Antibody Fv edits against a Neocallimastigaceae EF-hand protein

The surface covered by this antibody Fv consisted of helices and adjoining loops on an EF-hand domain-containing protein from Neocallimastigaceae. Leucine, methionine and isoleucine side chains formed a nonpolar patch, with exposed backbone and several acidic residues around it. All structures and outcomes described here were computed, and none was measured.

Target sequence, possibly one domain of the protein: MATRAPISFLKPDGTLTDKLCHLLKEIFITFDKDQDGVLSREELKHYFSILSGVQLSEESLDLTMLMISGNIIGFTLTDFFSFYEYQTHHYYNETMKDLSRLYNQKTIQERLFT

Starting design: VH: QVQLVQSGAEVKKPGSSVKVSCKASGGSLSYYAVSWVRQAPGQGLEWMGWILIARGTTNYAQKFQGRVIITADESSNTAYMELNSLKSEDTAVYYCAKRQRAYNENKGREELTPFGIWGQGTMVTVSS VL: DIVLTQTPLSLPVSLGDQASISCRSSQSLLDSNGYLYLHWYLQKPGQSPKLLIYKVSNRLSGVPDRFSGSGSGTDFTLKISRVEAEDLGVYFCSQWLFQLGVTFGAGTKLELK

In silico complex, binder last:
């Protein structure tokens, strides 16, 4: 099983650290192309395809969105944080991989680990 | 705020079927999951399944697989639960329910909660 | 399947008493998959269940601060610091297994002595 996430990722109560939320908010804003405060279903599909290099099936995307946001419309910023809370709690290496695809290692080290 | 209004009470004979409706007002159900939960008299609550209305996709509890059919009519904003091959132990109040968002003061933001929006319930009595 | 066991099944009180209701999960939530959160509902006679507390300790807006939830692992508690008449009814704990289903405890009836 995966080891516990570093304290730079999760607070003792299991919620995201403020530093990680800051990075995630920057990512959210970058991918919210129409700046309506919601990552649309299509924007989410694009986002996840960039991170994985493969296209998610419609069924997998539906189930993920229902789990996290309770709908198949999109993710608010709050939903985006909830997704990363879940992923970081259970599969924190995937969160590190996502950050590494979007930021260089110096930035990650300086903003999350100092 | 979304409100869920259910069809009226029904009395059924063993071996028959019942179909309960759940109509929403104050918001569309199309892109959300709607669940069905029942409660036998003096007993606890049992989750039966959910439907994602826009897709028609369902997920049923194992206990009810093969006997329950959850459907919806998107144009009327209504979900339905049909239970077949009724037995006396199916006597219960049947609820539709939906998750809601609530403000979490510790996080300073809204988040998704479990079932916070419930229909008024529909009593189904199965007797010979 | 996850089993939630509530104790007591009946809790007679006088108005103004403190009340404590226990819920035990058959599986440790510390070792479970992500979304095995414990929630508390109140159901008054003839009414639908009403959500009071979600994710162990978070009170829904409008729920009085005399209600508090706590616990971890397999053991969870709902406390009422000073019971009022409007608090009478049946309390259910619940946990939600996203995509797999919802589990409820059998209930604890809070009633006058």
């Amino acid at each position: 099983m995966a080891t516990r996430a570093p304290i730079s990722f999760l607070k003792p109560d299991g919620t995201l650290t403020d530093k990680l939320c800051h990075l995630l908010k920057e990512i959210f804003i970058t991918f919210d192309k129409d700046q309506d405060g919601v990552l649309s279903r299509e924007e989410l599909k694009h986002y996840f395809s960039i991170l994985s290099g493969v296209q998610l099936s419609e069924e997998s995307l539906d189930l993920t969105m229902l789990m996290i946001s309770g709908n198949i419309i999109g993710f608010t910023l709050t939903d985006f944080f909830s997704f990363y809370e879940y992923q970081t709690h259970h599969y924190y290496n995937e969160t590190m991989k996502d950050l590494s695809r979007l930021y260089n290692q110096k930035t990650i080290q300086e903003r999350l680990f100092t | 705020q979304v409100q869920l209004v259910q069809s009226g009470a029904e009395v059924k004979k063993p071996g028959s079927s019942v179909k309960v409706s759940c109509k929403a007002s104050g918001g569309s159900l199309s892109y959300y999951a709607v669940s069905w939960v029942r409660q036998a008299p003096g007993q606890g609550l049992e989750w039966m399944g959910w439907i994602l209305i826009a897709r028609g996709t369902t997920n049923y509890a194992q206990k009810f697989q093969g006997r329950v059919i959850i459907t919806a009519d998107e144009s009327s904003n209504t979900a339905y639960m049909e239970l077949n091959s009724l037995k006396s132990e199916d006597t219960a109040v049947y609820y539709c329910a939906k998750r809601q968002r609530a403000y979490n003061e510790n996080k300073g933001r809204e988040e998704l909660t479990p079932f916070g929006i419930w229909g008024q319930g529909t009593m189904v009595t199965v007797s010979s | 399947d996850i089993v939630l066991t509530q104790t007591p099944l009946s809790l007679p009180v006088s108005l103004g008493d403190q009340a404590s209701i226990s819920c035990r999960s058959s599986q440790s939530l510390l070792d479970s998959n992500g979304y095995l959160y414990l929630h508390w509902y109140l159901q008054k006679p003839g009414q639908s269940p009403k959500l009071l507390i979600y994710k162990v300790s978070n009170r829904l807006s409008g729920v009085p601060d005399r209600f508090s939830g706590s616990g971890s692992g397999t053991d969870f508690t709902l406390k009422i610091s000073r019971v009022e008449a409007e608090d009478l009814g049946v309390y259910f704990c619940s946990q939600w297994l996203f995509q797999l289903g919802v589990t409820f405890g059998a209930g604890t009836k809070l009633e006058l002595k």

Numbering runs sequentially along each chain, rather than following an antibody scheme. Binder residues are marked VH or VL, and unmarked residues belong to the target. Each mutant was made from the running best and compared with it.

The first mutant was VH R55P. In CDR-H2, VH Arg55 formed a salt bridge with Asp62 and lay against Ile72, close to the like charge of Arg41. The mutant ranked worse. Proline kept only the Ile72 contact, suggesting that the salt bridge outweighed any repulsion from Arg41, although proline may also have strained the loop.

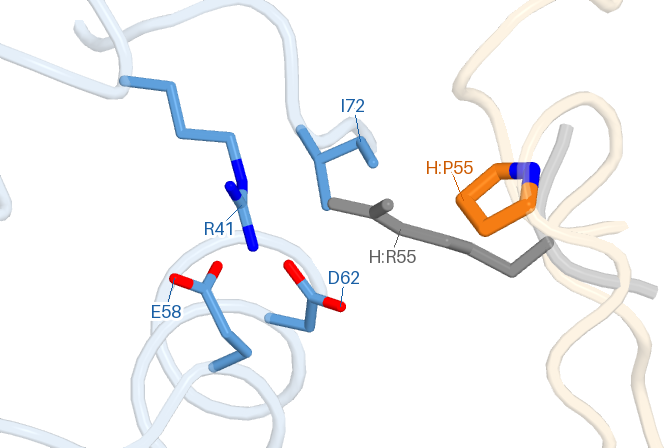
VH R55P near Arg41, Asp62 and Ile72, with the old side chain gray, the new one orange and target residues blue. Dashes in these pictures mark polar contacts in a single prediction; the text counts only contacts that most of the models share.

Next came VH Y32S/A33V/E111D. In CDR-H1, VH Tyr32 rested on Asn71 and VH Ala33 grazed Leu66 and Gly70, while VH Glu111 in CDR-H3 just reached Thr78. The calculation disfavored this combination. Serine only brushed Gly70 and Asn71, and aspartate made slight contact with Ser82. Valine settled against Leu66, but VH Trp50 lost its contact there, so the added bulk may merely have displaced existing packing.

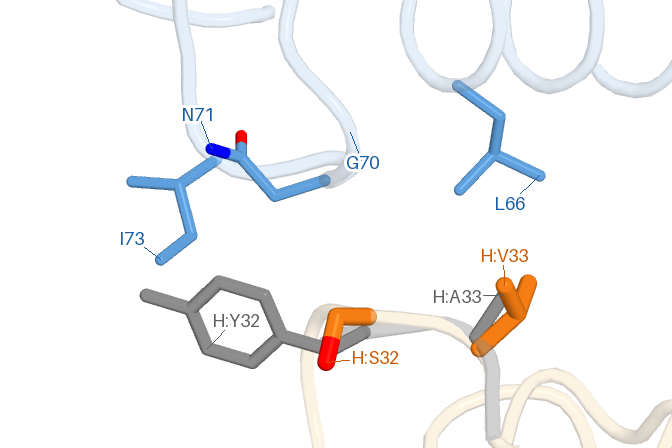
VH Y32S/A33V beside Leu66, Gly70, Asn71 and Ile73.

VL F98Y added a hydroxyl to a CDR-L3 ring that sat against Leu66 and Met67. The ranking was essentially unchanged. Tyrosine kept Met67 and exchanged Leu66 for Tyr86, apparently an even trade.

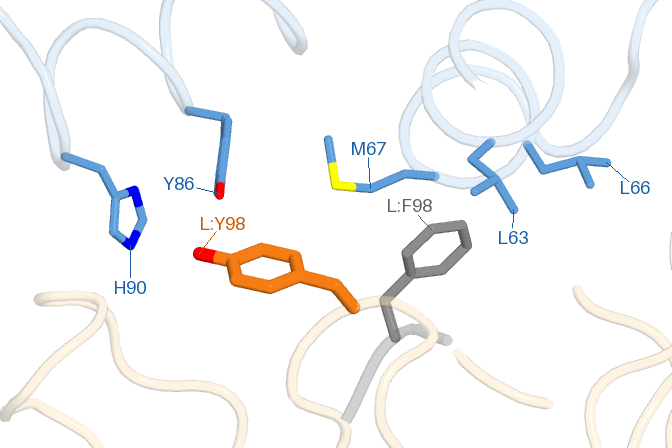
VL F98Y among Leu63, Leu66, Met67, Tyr86 and His90.

VH R101D reversed a charge in CDR-H3, where the arginine had hydrogen-bonded to the Ser69 backbone and formed a salt bridge with Asp79. It ranked far worse. Aspartate found no stable contact, and the binder shifted on the target. A short, negative side chain can neither donate that hydrogen bond nor pair with Asp79, which probably explains the loss.

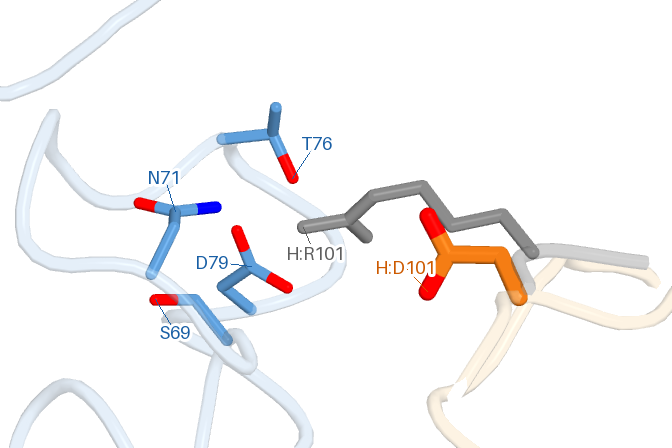
VH R101D near Ser69, Asn71, Thr76 and Asp79.

The following mutant joined VH Y32T/R55D with VL S32N. The original residues supplied, respectively, the Asn71 contact, the Asp62 salt bridge with Ile72 packing, and a light touch on His90 from CDR-L1. This set was strongly disfavored, and the complex could not be modelled reliably. An aspartate facing Asp62 is a plausible cause, though the other edits may have contributed.

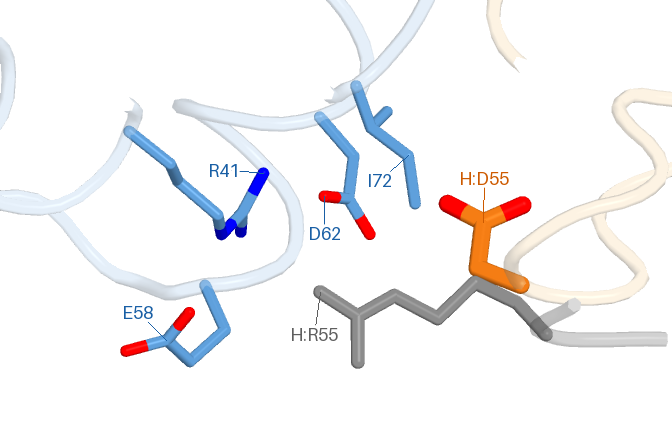
VH R55D laid onto the earlier design's pose, with Arg41, Asp62 and Ile72.

VH R101F put an aromatic ring in place of the arginine that engaged Ser69 and Asp79. The result ranked far worse, with no dependable placement of the binder. Since an acid and a large nonpolar group had both fared badly here, the site seemed to need arginine's positive charge and hydrogen-bond donors.

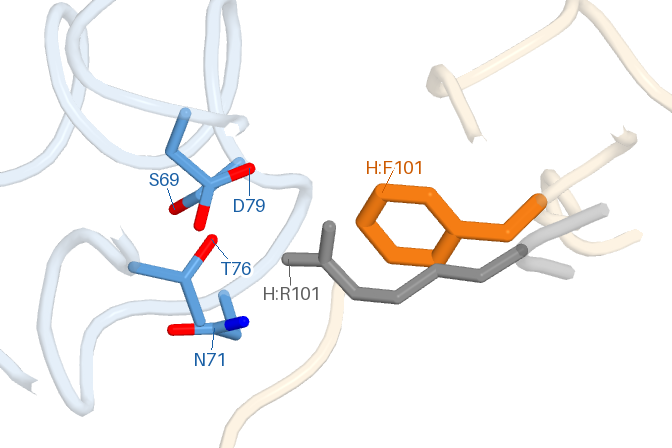
VH R101F with Ser69, Asn71, Thr76 and Asp79.

VH L52P/R99Q with VL Q99Y altered residues facing the nonpolar patch. VH Leu52 in CDR-H2 lay against Leu66 and Ile72, VH Arg99 in CDR-H3 hydrogen-bonded to the Leu66 backbone, and VL Gln99 in CDR-L3 contacted Leu63. The calculation heavily disfavored the mutant and left its position uncertain. Lost leucine packing, a shortened hydrogen-bond donor or crowding by tyrosine could each have mattered.

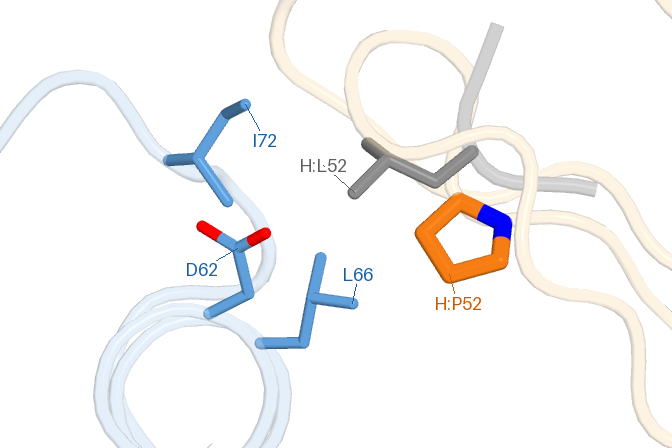
VH L52P laid onto the earlier design's pose, with Asp62, Leu66 and Ile72.

Another mutant combined VH Y31E/Y32S with VL F98I. In CDR-H1, VH Tyr31 shared a main-chain hydrogen bond with Ile72 and leaned on Ile72 and Ile73. VH Tyr32 met Asn71, and VL Phe98 covered Leu66 and Met67. This one ranked worse. Glutamate preserved the hydrogen bond but packed only against Ile73, serine skimmed Gly70 and Asn71, and isoleucine held only Met67. Thinner packing across these sites may account for the decline.

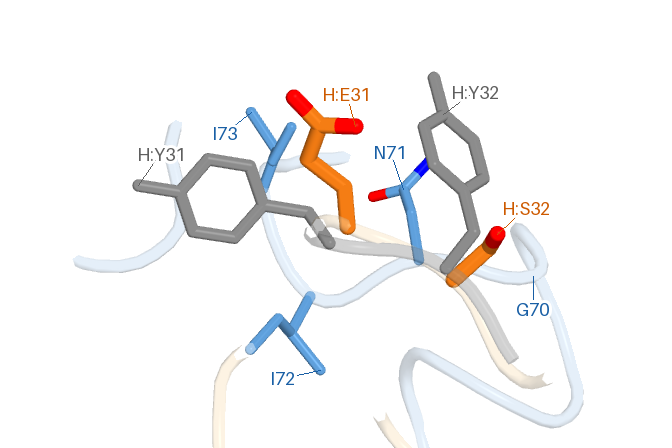
VH Y31E/Y32S along Gly70, Asn71, Ile72 and Ile73.

VL Y35H replaced the CDR-L1 tyrosine that rested on Tyr86. It was neither favored nor disfavored. Histidine lay against Glu85 and His89 instead, suggesting that a ring could find comparable contacts elsewhere on this helix.

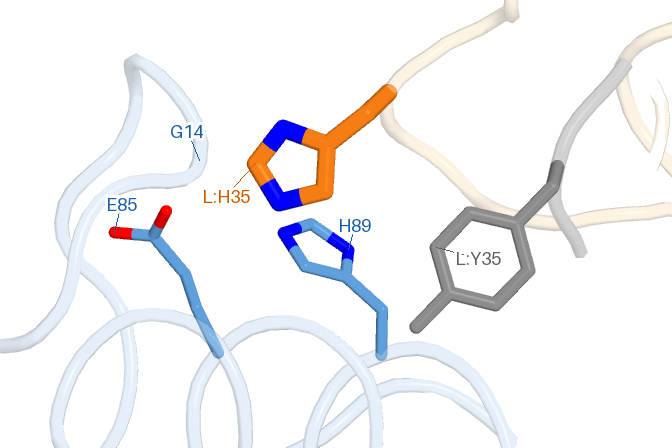
VL Y35H near Glu85 and His89, with the old binder laid onto the new pose.

VH R55Y/R109Q was then paired with VL Y35K. VH Arg55 had bridged to Asp62 and touched Ile72. VH Arg109 in CDR-H3 had bridged to Glu85 while lying along Thr78 and Phe81, and VL Tyr35 had met Tyr86. The mutant ranked far worse, and no trustworthy arrangement of the complex emerged. Removing positive partners from both Asp62 and Glu85 is a likely reason, though individual costs could not be separated.

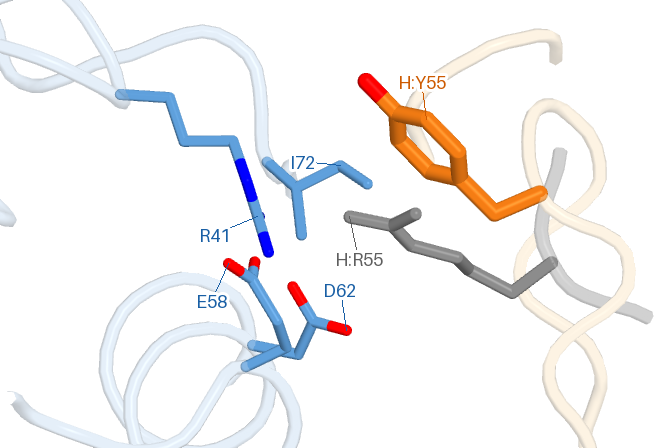
VH R55Y beside Arg41, Asp62 and Ile72.

VH Y32R with VL Y35E/F98N exchanged aromatic residues for polar ones. The rings had contacted Asn71, Tyr86, and Leu66 with Met67, respectively. The calculation disfavored the exchange. Arginine still lay against Asn71, but glutamate only grazed His89 and asparagine retained just Met67. Reduced nonpolar coverage by VL, perhaps compounded by an acid near Glu85, could explain this.

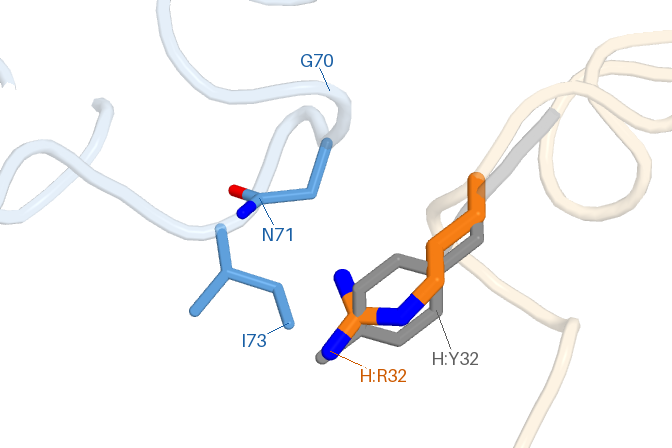
VH Y32R near Gly70, Asn71 and Ile73.

VH Y32M changed only the tyrosine resting on Asn71. The mutant ranked about level with the running best. Methionine lightly touched Leu66, Gly70 and Asn71, while VH Arg109 gained hydrogen bonds to Ser82 and the Thr78 backbone. The ring thus appeared dispensable, although those gains may have offset a small loss.

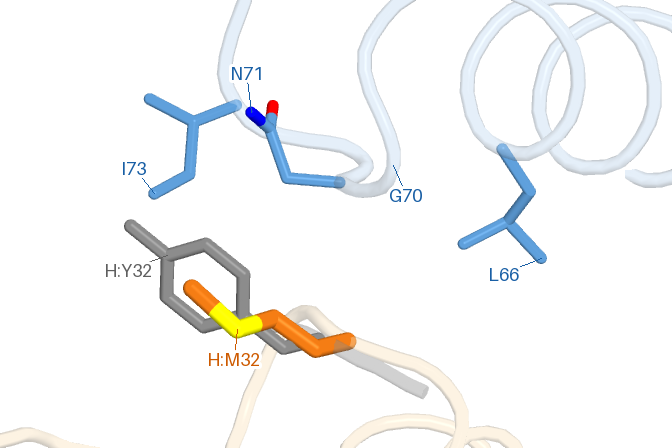
VH Y32M with Leu66, Gly70, Asn71 and Ile73.

VH Y31N shortened the residue that packed against Ile72 and Ile73 and hydrogen-bonded to Ile72 through its main chain. It ranked better and became the running best. Asparagine kept all those interactions, so the contacts did not explain the gain. They did indicate that a large ring was unnecessary here.

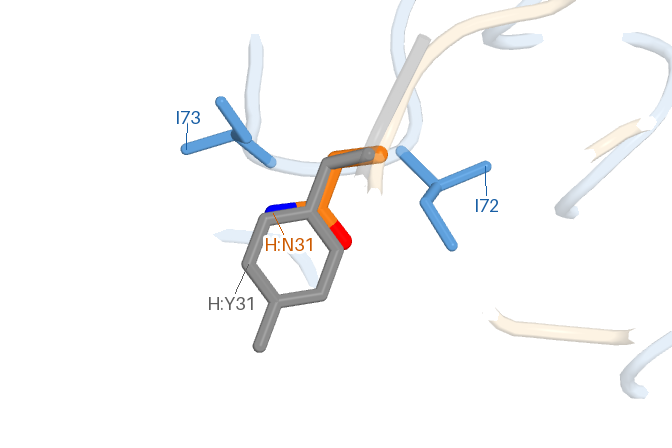
VH Y31N beside Ile72 and Ile73.

On that background came VH T57K with VL Q99N/G101I. Neither VH Thr57 in CDR-H2 nor VL Gly101 in CDR-L3 had a persistent target contact, and VL Gln99 now only brushed Leu63. The calculation favored this mutant, and all its edits were carried forward. Lysine formed a salt bridge with Glu59, asparagine still brushed Leu63, and isoleucine made no lasting contact. VL Leu100 also took over the Leu66 contact from VL Phe98. The new charge pair is an appealing explanation, but repacking of CDR-L3 may have contributed.

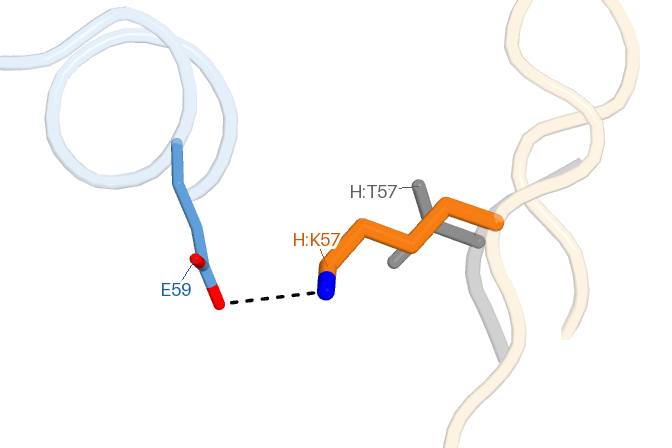
VH T57K with Glu59.

VH K107Y was combined with VL G34N/L97D. In CDR-H3, VH Lys107 lay against Thr15 and formed a salt bridge with Glu85. VL Gly34 in CDR-L1 just touched Tyr86, and VL Leu97 in CDR-L3 had no regular contact. The ranking hardly moved, and the edits were not retained. Tyrosine kept Thr15 without the salt bridge, asparagine grazed His90, and aspartate stayed clear of the target. VH Tyr32 gained Ile73 and VL Tyr35 gained His89, while VH Arg109 lost Phe81. These changes may have balanced out, with VH Arg109 still pairing with Glu85.

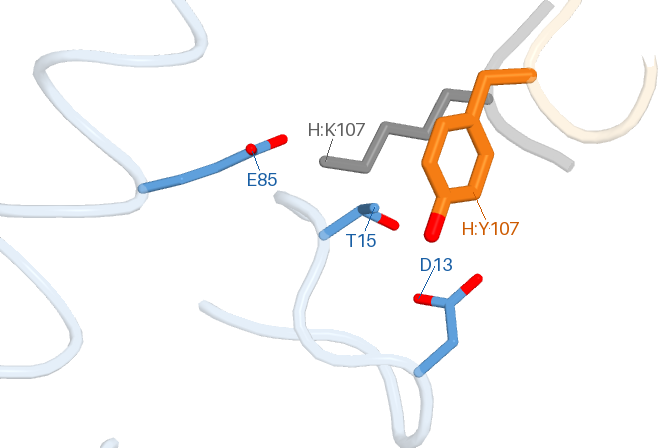
VH K107Y near Asp13, Thr15 and Glu85.

The best design overall carried VH Y31N/T57K and VL Q99N/G101I. It ranked far better than the starting design, and its interface was predicted with confidence.

Final design: VH: QVQLVQSGAEVKKPGSSVKVSCKASGGSLSNYAVSWVRQAPGQGLEWMGWILIARGKTNYAQKFQGRVIITADESSNTAYMELNSLKSEDTAVYYCAKRQRAYNENKGREELTPFGIWGQGTMVTVSS VL: DIVLTQTPLSLPVSLGDQASISCRSSQSLLDSNGYLYLHWYLQKPGQSPKLLIYKVSNRLSGVPDRFSGSGSGTDFTLKISRVEAEDLGVYFCSQWLFNLIVTFGAGTKLELK

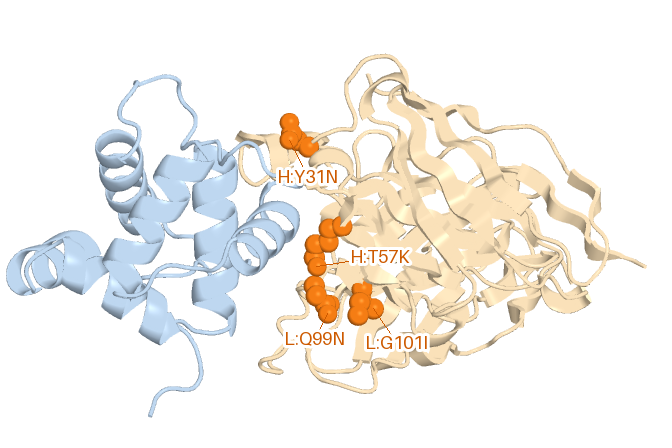
The final complex, with the target pale blue, the binder pale orange and side chains that differ from the start as orange spheres.

Against this target, the predictions favor nonpolar coverage of the central patch, surrounded by positive side chains. In the final model, VH Trp50 and Leu52 and VL Leu36, Phe98 and Leu100 together covered Leu63, Leu66, Met67 and Ile72. The clearest preference was for arginine at VH 101, serving Asp79 and the Ser69 backbone, followed by arginine at VH 55 for Asp62. The favored design also placed VH Lys57 at Glu59, VH Arg109 and Lys107 at Glu85, and VH Arg99 at the Leu66 and Met67 backbone, though none of these was tested alone.

Asparagine was favored over tyrosine at VH 31, with the main-chain bond to Ile72 intact. Methionine at VH 32, histidine at VL 35 and tyrosine at VL 98 were each tolerated. The predictions argue against removing the arginines at VH 55 and 101 or placing acids there and, less certainly, against replacing several interface rings at once with smaller or polar side chains.